The target was a bacterial hemagglutination protein: MNGKGKSTLNKHANKHGYLSPEEYLRDARNFLEKQPTSTTESFVSNEGTYFRYDTSTNEFGIVNEYGGISTYFEPEDGLTYWLEQIELYAPK

The starting antibody Fv, with each chain numbered sequentially, was: VH: QVQLVQSGAEVKKPGASVKVSCKASGYTFTSFMINWMRQAPGQGLEWMGWIRTKRGSTKYADKFQGRVTFTLDTSISTAYMELSRLRSDDTAVYYCARIGDDYYSGFAYWGQGTLVTVSS VL: DVVMTQSPLSLPVTLGQPASISCRSSQSLQNKYRRSLVHWYLQKPGQSPQLLIYKASERASGVPDRFSGSGSGTDFTLKISRVEAEDVGVYYCMQVAKIPYTFGQGTKLEIK

Predicted complex (target, then binder):
């Protein structure tokens, strides 16, 4: 957990253009743990995965079924990316 | 009150560059992306791309890739659009815009437009 | 790219009469949760575009209730129940379901 946790965090931070893993995690928590706003949309998949997107900031994130943040970034294709996530993962 | 105020009209020669500013007021600048559109005289609207004001990352429509650059100065709540290697068919009114306060809202707030004329 | 085709391109209307503008997309814009990511704008002479309808049917703030929008999939309609002089201008539909975002070619509404 210690070494793998830090390495995974570094990979996520680098993949999404952050210089600091601490900054990345802070932004992820600020987005995923705060109350939704009027520009926020979300759903929970059949597997219990929570998906959230904000159309004003173009922020996207996923919380796994155990409550851990598994993904956070600003999608290159914006709203189109979010609509694809809905098609793939949202309950019918 | 949300307001987007753009820089004044420009006249340029082919091959030059132009930089249009869009100053935002009445809201937290970094909470909303800025989108750019243009409209050639007597023609319809064309989306050029966006800039994410929180981190400055950009998306450009493929048509403008390689010629357009979006930038920010967050200290003065201002977005910029620079278009290089201008051609006569780049003559248009350029607009910045922001979405409304509801998710999936359209562009509720527009700048007044900036006419860029490219002529020899 | 998604092509948005408007009809008619020119719409002369008598004051007080209804008007209807259609917009058709080259691909379905409907999904499981988001049926219609089509917005409507009015550009009055000499002005910037102004948002009238978003998500196909939601009126933007300050827009009179004589404006209504409907449609899903590929076919979208803007209706004006009673045209007033201030409604003159060019109407555009826009889709935001797929990058690049694309506009219809415009419908010029005029009073006859």
């Amino acid at each position: 957990m210690n070494g793998k946790g830090k390495s995974t965090l570094n990979k996520h931070a680098n993949k999404h253009g952050y210089l600091s893993p601490e900054e990345y995690l802070r932004d992820a928590r600020n987005f995923l743990e705060k109350q939704p706003t009027s520009t926020t949309e979300s759903f929970v998949s059949n597997e219990g995965t929570y998906f959230r997107y904000d159309t004003s900031t173009n922020e996207f994130g996923i919380v796994n079924e155990y409550g851990g943040i598994s993904t956070y970034f600003e999608p290159e294709d914006g709203l189109t990316y979010w609509l694809e996530q809905i098609e793939l993962y949202a309950p019918k | 009150q949300v307001q987007l105020v753009q820089s004044g009209a420009e006249v340029k020669k082919p091959g030059a560059s132009v930089k249009v500013s869009c100053k935002a007021s009445g809201y937290t600048f970094t909470s909303f992306m800025i989108n750019w559109m243009r409209q050639a005289p007597g023609q319809g609207l064309e989306w050029m791309g966006w800039i994410r004001t929180k981190r400055g990352s950009t998306k450009y429509a493929d048509k403008f890739q390689g010629r357009v650059t979006f930038t920010l100065d967050t200290s003065i709540s201002t977005a910029y659009m620079e278009l290089s290697r201008l051609r006569s068919d780049d003559t248009a009114v350029y607009y910045c815009a922001r979405i409304g306060d509801d998710y999936y809202s359209g562009f509720a707030y527009w700048g007044q437009g900036t006419l860029v004329t490219v002529s020899s | 790219d998604v092509v948005m085709t408007q009809s008619p391109l020119s719409l002369p209307v008598t004051l007080g009469q209804p008007a209807s503008i259609s917009c058709r997309s080259s691909q379905s814009l409907q999904n499981k949760y988001r049926r219609s990511l089509v917005h409507w704008y009015l550009q009055k002479p000499g002005q910037s575009p102004q948002l009238l309808i978003y998500k196909a049917s939601e009126r933007a703030s300050g827009v009179p209730d004589r404006f209504s929008g409907s449609g899903s999939g590929t076919d979208f309609t803007l209706k004006i129940s009673r045209v007033e002089a201030e409604d003159v201008g060019v109407y555009y539909c826009m889709q935001v379901a797929k990058i690049p975002y694309t506009f219809g070619q415009g419908t010029k509404l005029e009073i006859k």

All structures and changes in binding were predicted by computer, not measured experimentally.

## Trial 1: light-chain Ile99

Replacing light-chain isoleucine 99 with glutamate was predicted to be deleterious. This CDR-L3 isoleucine had only grazed target Asp77 and Thr80. The variant could not be placed reliably on the target, so repulsion from Asp77 was only a possible explanation. The starting design remained the baseline.

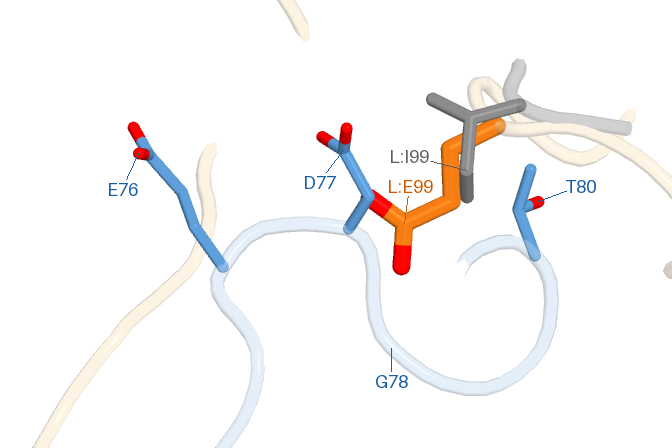
Light-chain isoleucine 99 (gray) to glutamate (orange), with target Glu76, Asp77, Gly78 and Thr80 (blue). Only one of the repeated predictions is pictured each time, with dashes for its possible hydrogen bonds; the description keeps to bonds found in a majority of the models.

## Trial 2: heavy-chain Tyr104 and light-chain Ile99

Heavy-chain tyrosine 104 to phenylalanine, paired with light-chain isoleucine 99 to tyrosine, was predicted to be strongly deleterious. From CDR-H3, Tyr104 had rested against target Glu41, Thr55, Leu79 and Trp82, hydrogen bonding with Glu41 and Trp82. Losing its hydroxyl may have mattered, but the modelled complex was uncertain and either replacement could have been responsible.

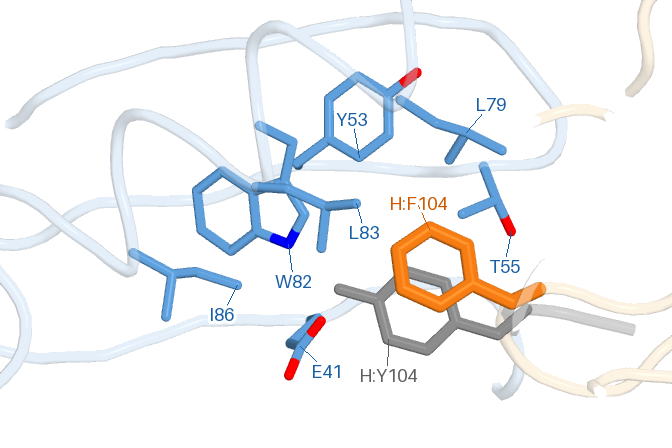
Heavy-chain tyrosine 104 to phenylalanine, with target Glu41, Thr55, Leu79 and Trp82.

## Trial 3: heavy-chain Arg55

A strongly deleterious effect was predicted for heavy-chain arginine 55 to glutamate, in CDR-H2. The arginine had donated a hydrogen bond to the backbone of target Gly17 and lain against Tyr18. No dependable structure emerged, but a carboxylate cannot donate that bond and may have been repelled by nearby target Glu74.

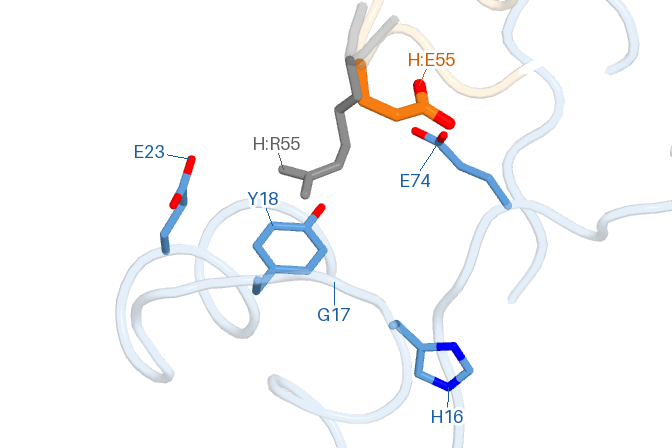
Heavy-chain arginine 55 to glutamate, overlaid on the baseline pose, with target Gly17, Tyr18, Glu23 and Glu74.

## Trial 4: heavy-chain Tyr103

Heavy-chain tyrosine 103 to asparagine, in CDR-H3, was predicted to be neutral and was not kept. Asparagine preserved the backbone hydrogen bond with target Ser38 and the contact with Thr39, and traded packing against Glu41 for a hydrogen bond. Although heavy-chain Arg55 lost its bond to target Gly17, the aromatic ring appeared dispensable.

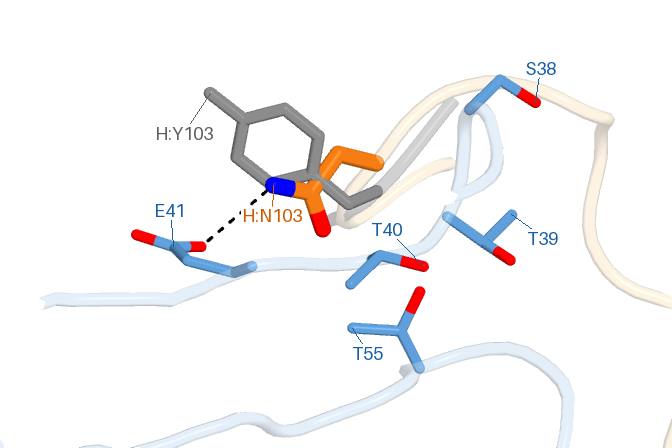
Heavy-chain tyrosine 103 to asparagine, with target Ser38, Thr39 and Glu41.

## Trial 5: heavy-chain Met33 and Tyr104

Together, heavy-chain methionine 33 to histidine and tyrosine 104 to asparagine were predicted to be strongly deleterious. Met33, in CDR-H1, had formed a backbone hydrogen bond with target Ser56 and leaned on Asn58. Polar replacements may have disrupted its packing or that of Tyr104, but the variant's placement was unreliable and the effects were inseparable.

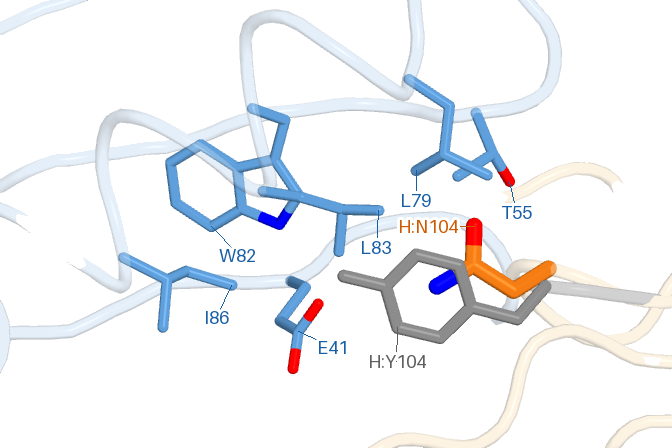
Heavy-chain tyrosine 104 to asparagine, overlaid on the baseline pose, with target Glu41, Leu79 and Trp82.

## Trial 6: heavy-chain Phe32

Changing heavy-chain phenylalanine 32 to leucine was predicted to be strongly deleterious. The phenylalanine had sat against target Ser56, and the variant gave no trustworthy complex. That modest contact hardly explained so large an effect, so the ring may also have supported the shape of CDR-H1.

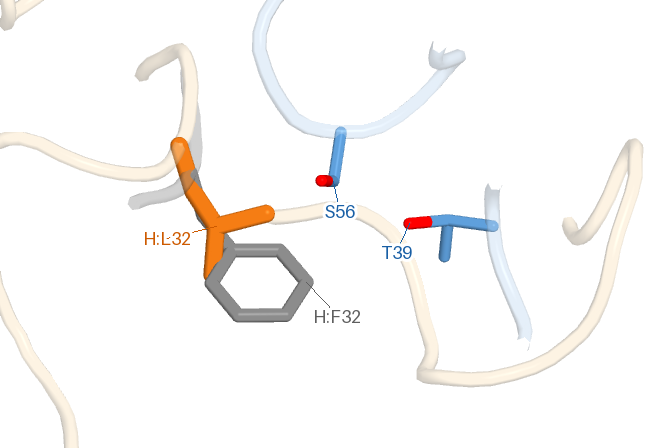
Heavy-chain phenylalanine 32 to leucine, with target Thr39 and Ser56.

## Trial 7: heavy-chain Gly100

For heavy-chain glycine 100 to arginine, the predicted effect was strongly deleterious. Contacts offered little explanation, since the glycine had only brushed target Thr39 and the variant's position was uncertain. Glycine fits tight spaces and unusual backbone angles, either of which CDR-H3 may have required.

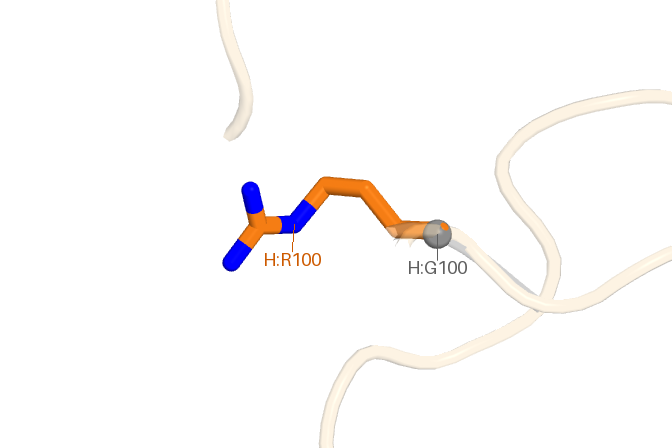
Heavy-chain glycine 100 to arginine, overlaid on the baseline pose, with no target residue near enough to show.

## Trial 8: heavy-chain Tyr103 and light-chain Arg35

Combining heavy-chain tyrosine 103 to alanine with light-chain arginine 35 to methionine was predicted to be strongly beneficial, and both entered the baseline. Alanine kept the backbone bond with target Ser38 and the packing against Thr39 and Glu41. In CDR-L1, methionine just reached target Leu83, whereas arginine had made no lasting contact.

Light-chain Lys32 also gained a hydrogen bond to the backbone of target Ile86, while heavy-chain Tyr104 lost its bond to target Glu41. Less bulk in CDR-H3 or less charge beside a hydrophobic helix face could have helped, but neither replacement was tested alone.

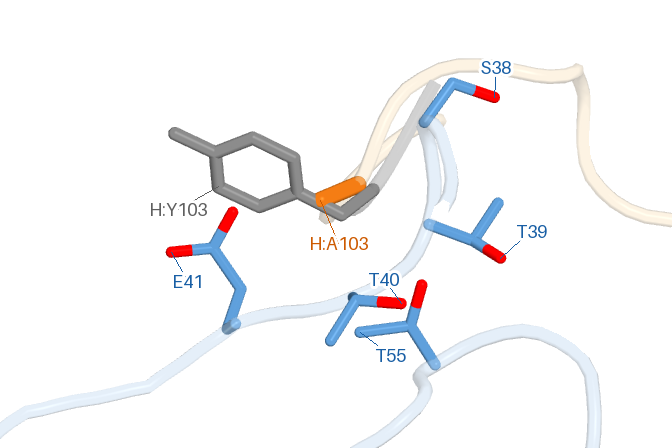
Heavy-chain tyrosine 103 to alanine, with target Ser38, Thr39 and Glu41.

## Trial 9: heavy-chain Asp102 and light-chain Ile99

Heavy-chain aspartate 102 to glutamine, with light-chain isoleucine 99 to tyrosine, was predicted to be deleterious against the new baseline. Like their predecessors, the glutamine skimmed target Ser38, Thr39 and Thr55, and the tyrosine lay against target Asp77. However, heavy-chain Trp50 lost its packing with target Asp77 and Gly78. The bulkier tyrosine may have disturbed that area, though its role was not isolated.

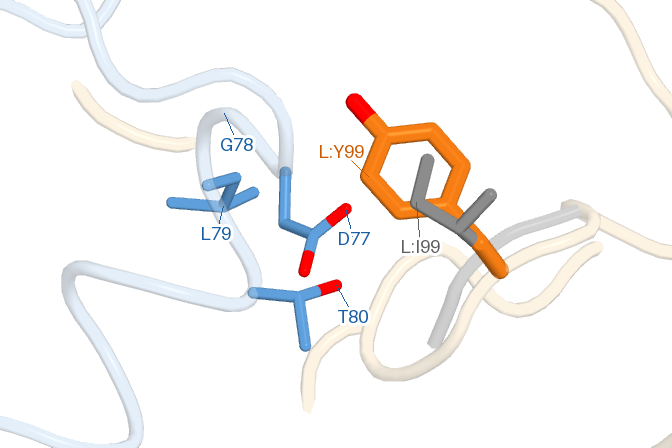
Light-chain isoleucine 99 to tyrosine, with target Asp77, Gly78, Leu79 and Thr80.

## Trial 10: heavy-chain Ala103

A deleterious effect was predicted for heavy-chain alanine 103 to asparagine. Asparagine retained alanine's contacts and added hydrogen bonds to target Glu41, Thr55 and the Thr40 backbone, while heavy-chain Tyr104 regained its bond to Glu41. These gains did not explain the outcome. Perhaps the new bonds failed to repay the cost of stripping water from polar groups.

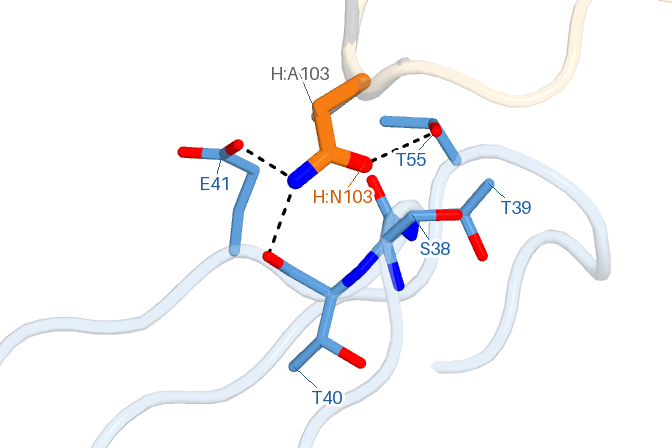
Heavy-chain alanine 103 to asparagine, with target Thr40, Glu41 and Thr55.

## Trial 11: heavy-chain Ala103

Heavy-chain alanine 103 to valine was predicted to be neutral, so alanine stayed. Valine added packing against target Thr40 and Thr55, and its backbone hydrogen bonded to Thr55. Meanwhile, heavy-chain Tyr104 lost its packing with target Thr55 and Trp82, suggesting that one residue gained at its neighbour's expense.

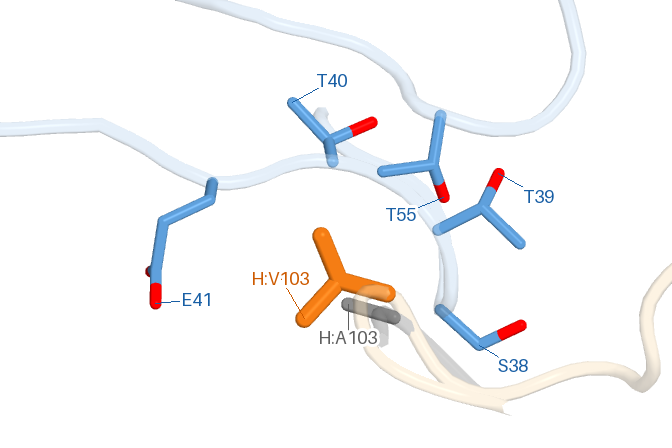
Heavy-chain alanine 103 to valine, with target Thr39, Thr40, Glu41 and Thr55.

## Trial 12: heavy-chain Tyr104

Changing heavy-chain tyrosine 104 to histidine was predicted to be strongly deleterious. Histidine still met target Glu41 and Leu79 and hydrogen bonded to Glu41, but gave up the contacts with Thr55 and Trp82. Heavy-chain Arg55 also lost its bond to target Gly17, and heavy-chain Ala103 its packing against Glu41. The smaller, more polar ring probably filled this site poorly.

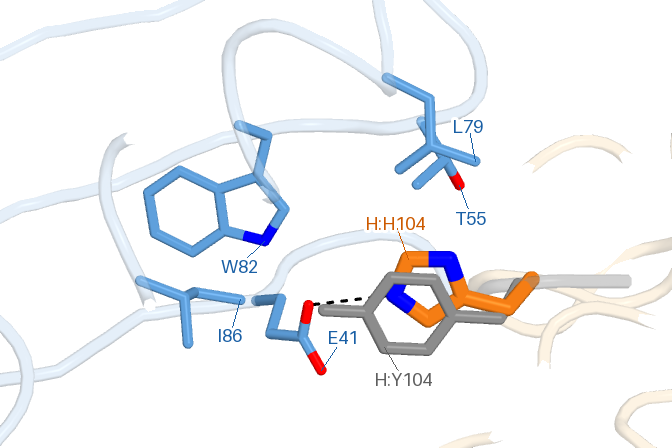
Heavy-chain tyrosine 104 to histidine, with target Glu41, Thr55, Leu79 and Trp82.

## Trial 13: heavy-chain Tyr104 and light-chain Tyr33

The pairing of heavy-chain tyrosine 104 to leucine and light-chain tyrosine 33 to phenylalanine was predicted to be deleterious. Leucine reached target Glu41 and Leu79 but no longer Thr55 or Trp82. In CDR-L1, phenylalanine preserved the packing with target Ile86 and Ala90, although light-chain Lys32 lost its bond to the Ile86 backbone. The losses around leucine echoed those with histidine, but either replacement could have contributed.

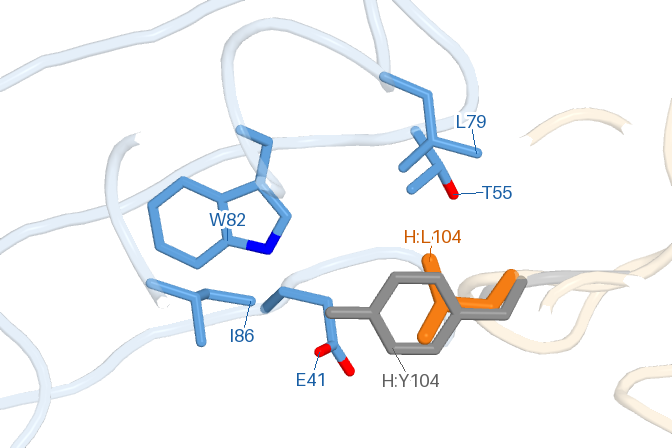
Heavy-chain tyrosine 104 to leucine, with target Glu41, Thr55, Leu79 and Trp82.

## Trial 14: heavy-chain Ile99

In CDR-H3, heavy-chain isoleucine 99 to proline was predicted to be deleterious. Isoleucine had pressed against target Thr55 and Ser56, whereas proline made no consistent contact. Heavy-chain Tyr104 gained a backbone hydrogen bond to target Thr55, but heavy-chain Arg55 lost its bond to target Gly17. Lost packing and a more constrained backbone were plausible causes.

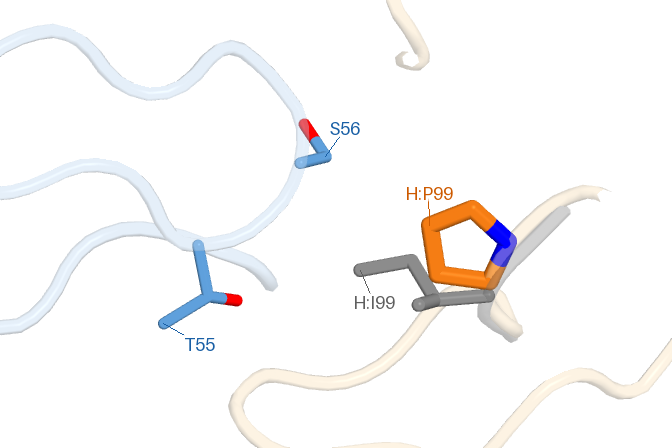
Heavy-chain isoleucine 99 to proline, with target Thr55 and Ser56.

## Trial 15: light-chain Val96

Light-chain valine 96 to isoleucine, in CDR-L3, was predicted to be beneficial and joined the baseline. Valine had scarcely reached target Leu79 and Thr80, while isoleucine settled against Leu79. The extra carbon probably improved the hydrophobic fit against the target helix.

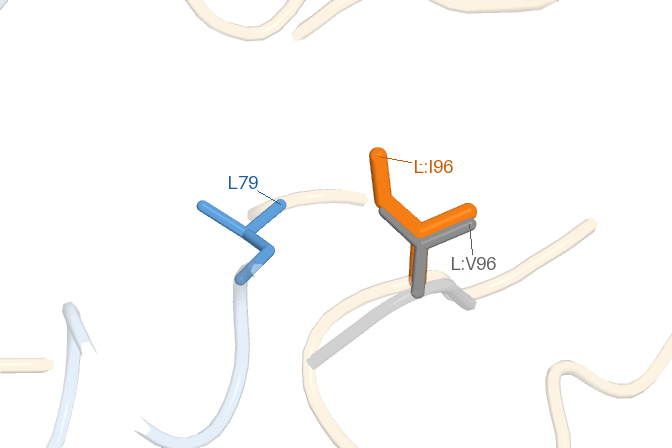
Light-chain valine 96 to isoleucine, with target Leu79.

## Trial 16: heavy-chain Arg52

Changing heavy-chain arginine 52 to alanine was predicted to be beneficial, and the replacement was carried forward. This CDR-H2 arginine had formed a salt bridge with target Glu74, whereas alanine only grazed Thr57, Asn58 and Glu74.

Around it, heavy-chain Met33 gained packing with target Ser56, heavy-chain Trp50 shifted from target Asp77 to Glu76, and heavy-chain Arg55 exchanged its own salt bridge with Glu74 for packing. Removing a long side chain may have let these neighbours fit better, outweighing the lost charge pairs.

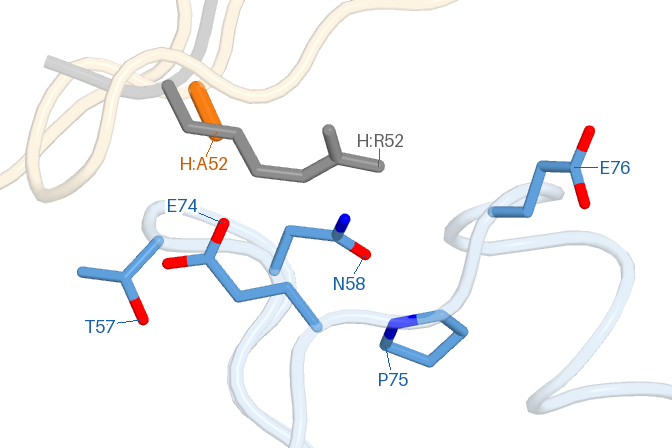
Heavy-chain arginine 52 to alanine, with target Thr57, Asn58, Glu74 and Glu76.

## Trial 17: heavy-chain Ser57 and Asp102

Heavy-chain serine 57 to threonine and aspartate 102 to glycine were jointly predicted to be neutral, and neither was kept. Threonine preserved the CDR-H2 hydrogen bond to target Glu74, and glycine remained at the fringe of target Ser38, Thr39 and Thr55. Heavy-chain Lys54 gained a salt bridge with target Asp27, possibly offsetting the lost bond between the heavy-chain Ala103 backbone and target Thr55.

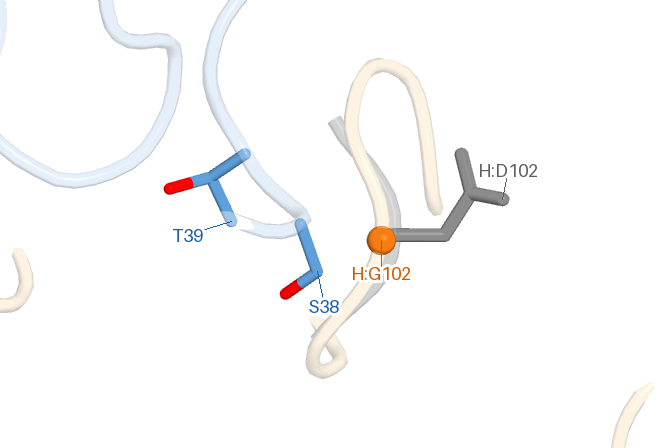
Heavy-chain aspartate 102 to glycine, with target Ser38 and Thr39.

## Trial 18: heavy-chain Ala52

A neutral effect was predicted for heavy-chain alanine 52 to serine, leaving the baseline unchanged. Serine added a hydrogen bond to target Glu74, while heavy-chain Met33 lost packing with target Ser56 and Thr57. Small size seemed to matter more here than bonding to Glu74.

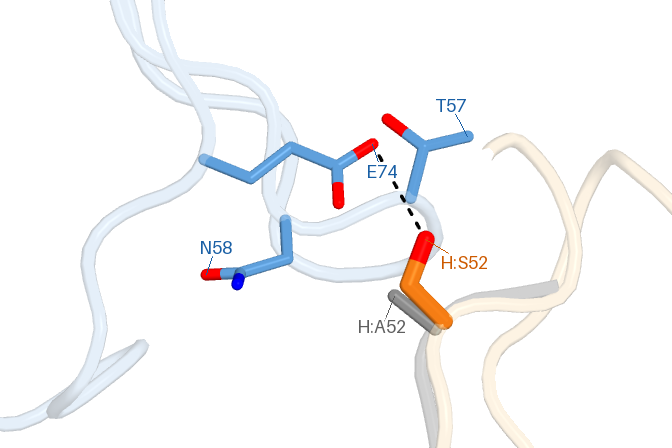
Heavy-chain alanine 52 to serine, with target Thr57, Asn58 and Glu74.

## What the predictions favored

The best design came from trial 16 and was predicted to bind far better than the start, with a confidently modelled interface. It carried heavy-chain arginine 52 to alanine and tyrosine 103 to alanine, plus light-chain arginine 35 to methionine and valine 96 to isoleucine.

Its sequence was: VH: QVQLVQSGAEVKKPGASVKVSCKASGYTFTSFMINWMRQAPGQGLEWMGWIATKRGSTKYADKFQGRVTFTLDTSISTAYMELSRLRSDDTAVYYCARIGDDAYSGFAYWGQGTLVTVSS VL: DVVMTQSPLSLPVTLGQPASISCRSSQSLQNKYRMSLVHWYLQKPGQSPQLLIYKASERASGVPDRFSGSGSGTDFTLKISRVEAEDVGVYYCMQIAKIPYTFGQGTKLEIK

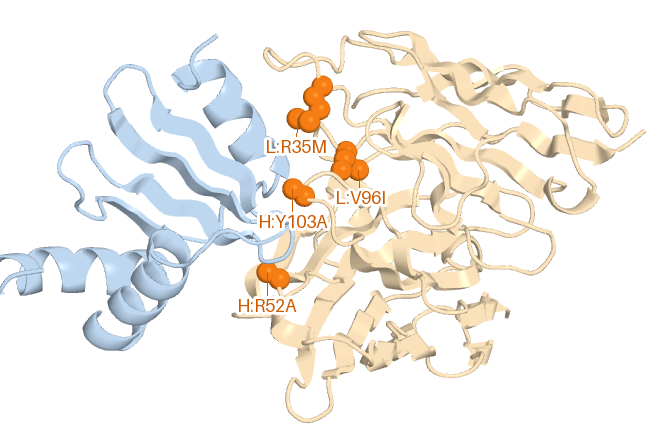
The final complex, with the target pale blue, the antibody pale orange and the replaced side chains as orange spheres.

At the core, the predictions favored heavy-chain Tyr104 spanning target Glu41, Thr55, Leu79 and Trp82, with aromatic Phe32 and hydrophobic Met33 and Ile99 of the heavy chain around target Ser56. Along the target's helix and the loop beyond it, light-chain Leu37, Ile96 and Tyr33 supplied nonpolar packing, with Met35 close by, while light-chain Lys32 and the Ala97 backbone supplied hydrogen bonds. Heavy-chain Lys54 and Lys59 paired with target Glu59 and Asp77, and heavy-chain Arg55 and Ser57 hydrogen bonded to the target's Gly17 backbone and Glu74, respectively.

Compact side chains suited other heavy-chain sites: alanine or serine at 52, alanine or valine at 103, and glycine at 100. The predictions argued against glutamate at heavy-chain 55 or light-chain 99, proline at heavy-chain 99, and smaller substitutes for heavy-chain Phe32 or Tyr104. Overall, they favored close, uncrowded packing over additional hydrogen bonds or salt bridges.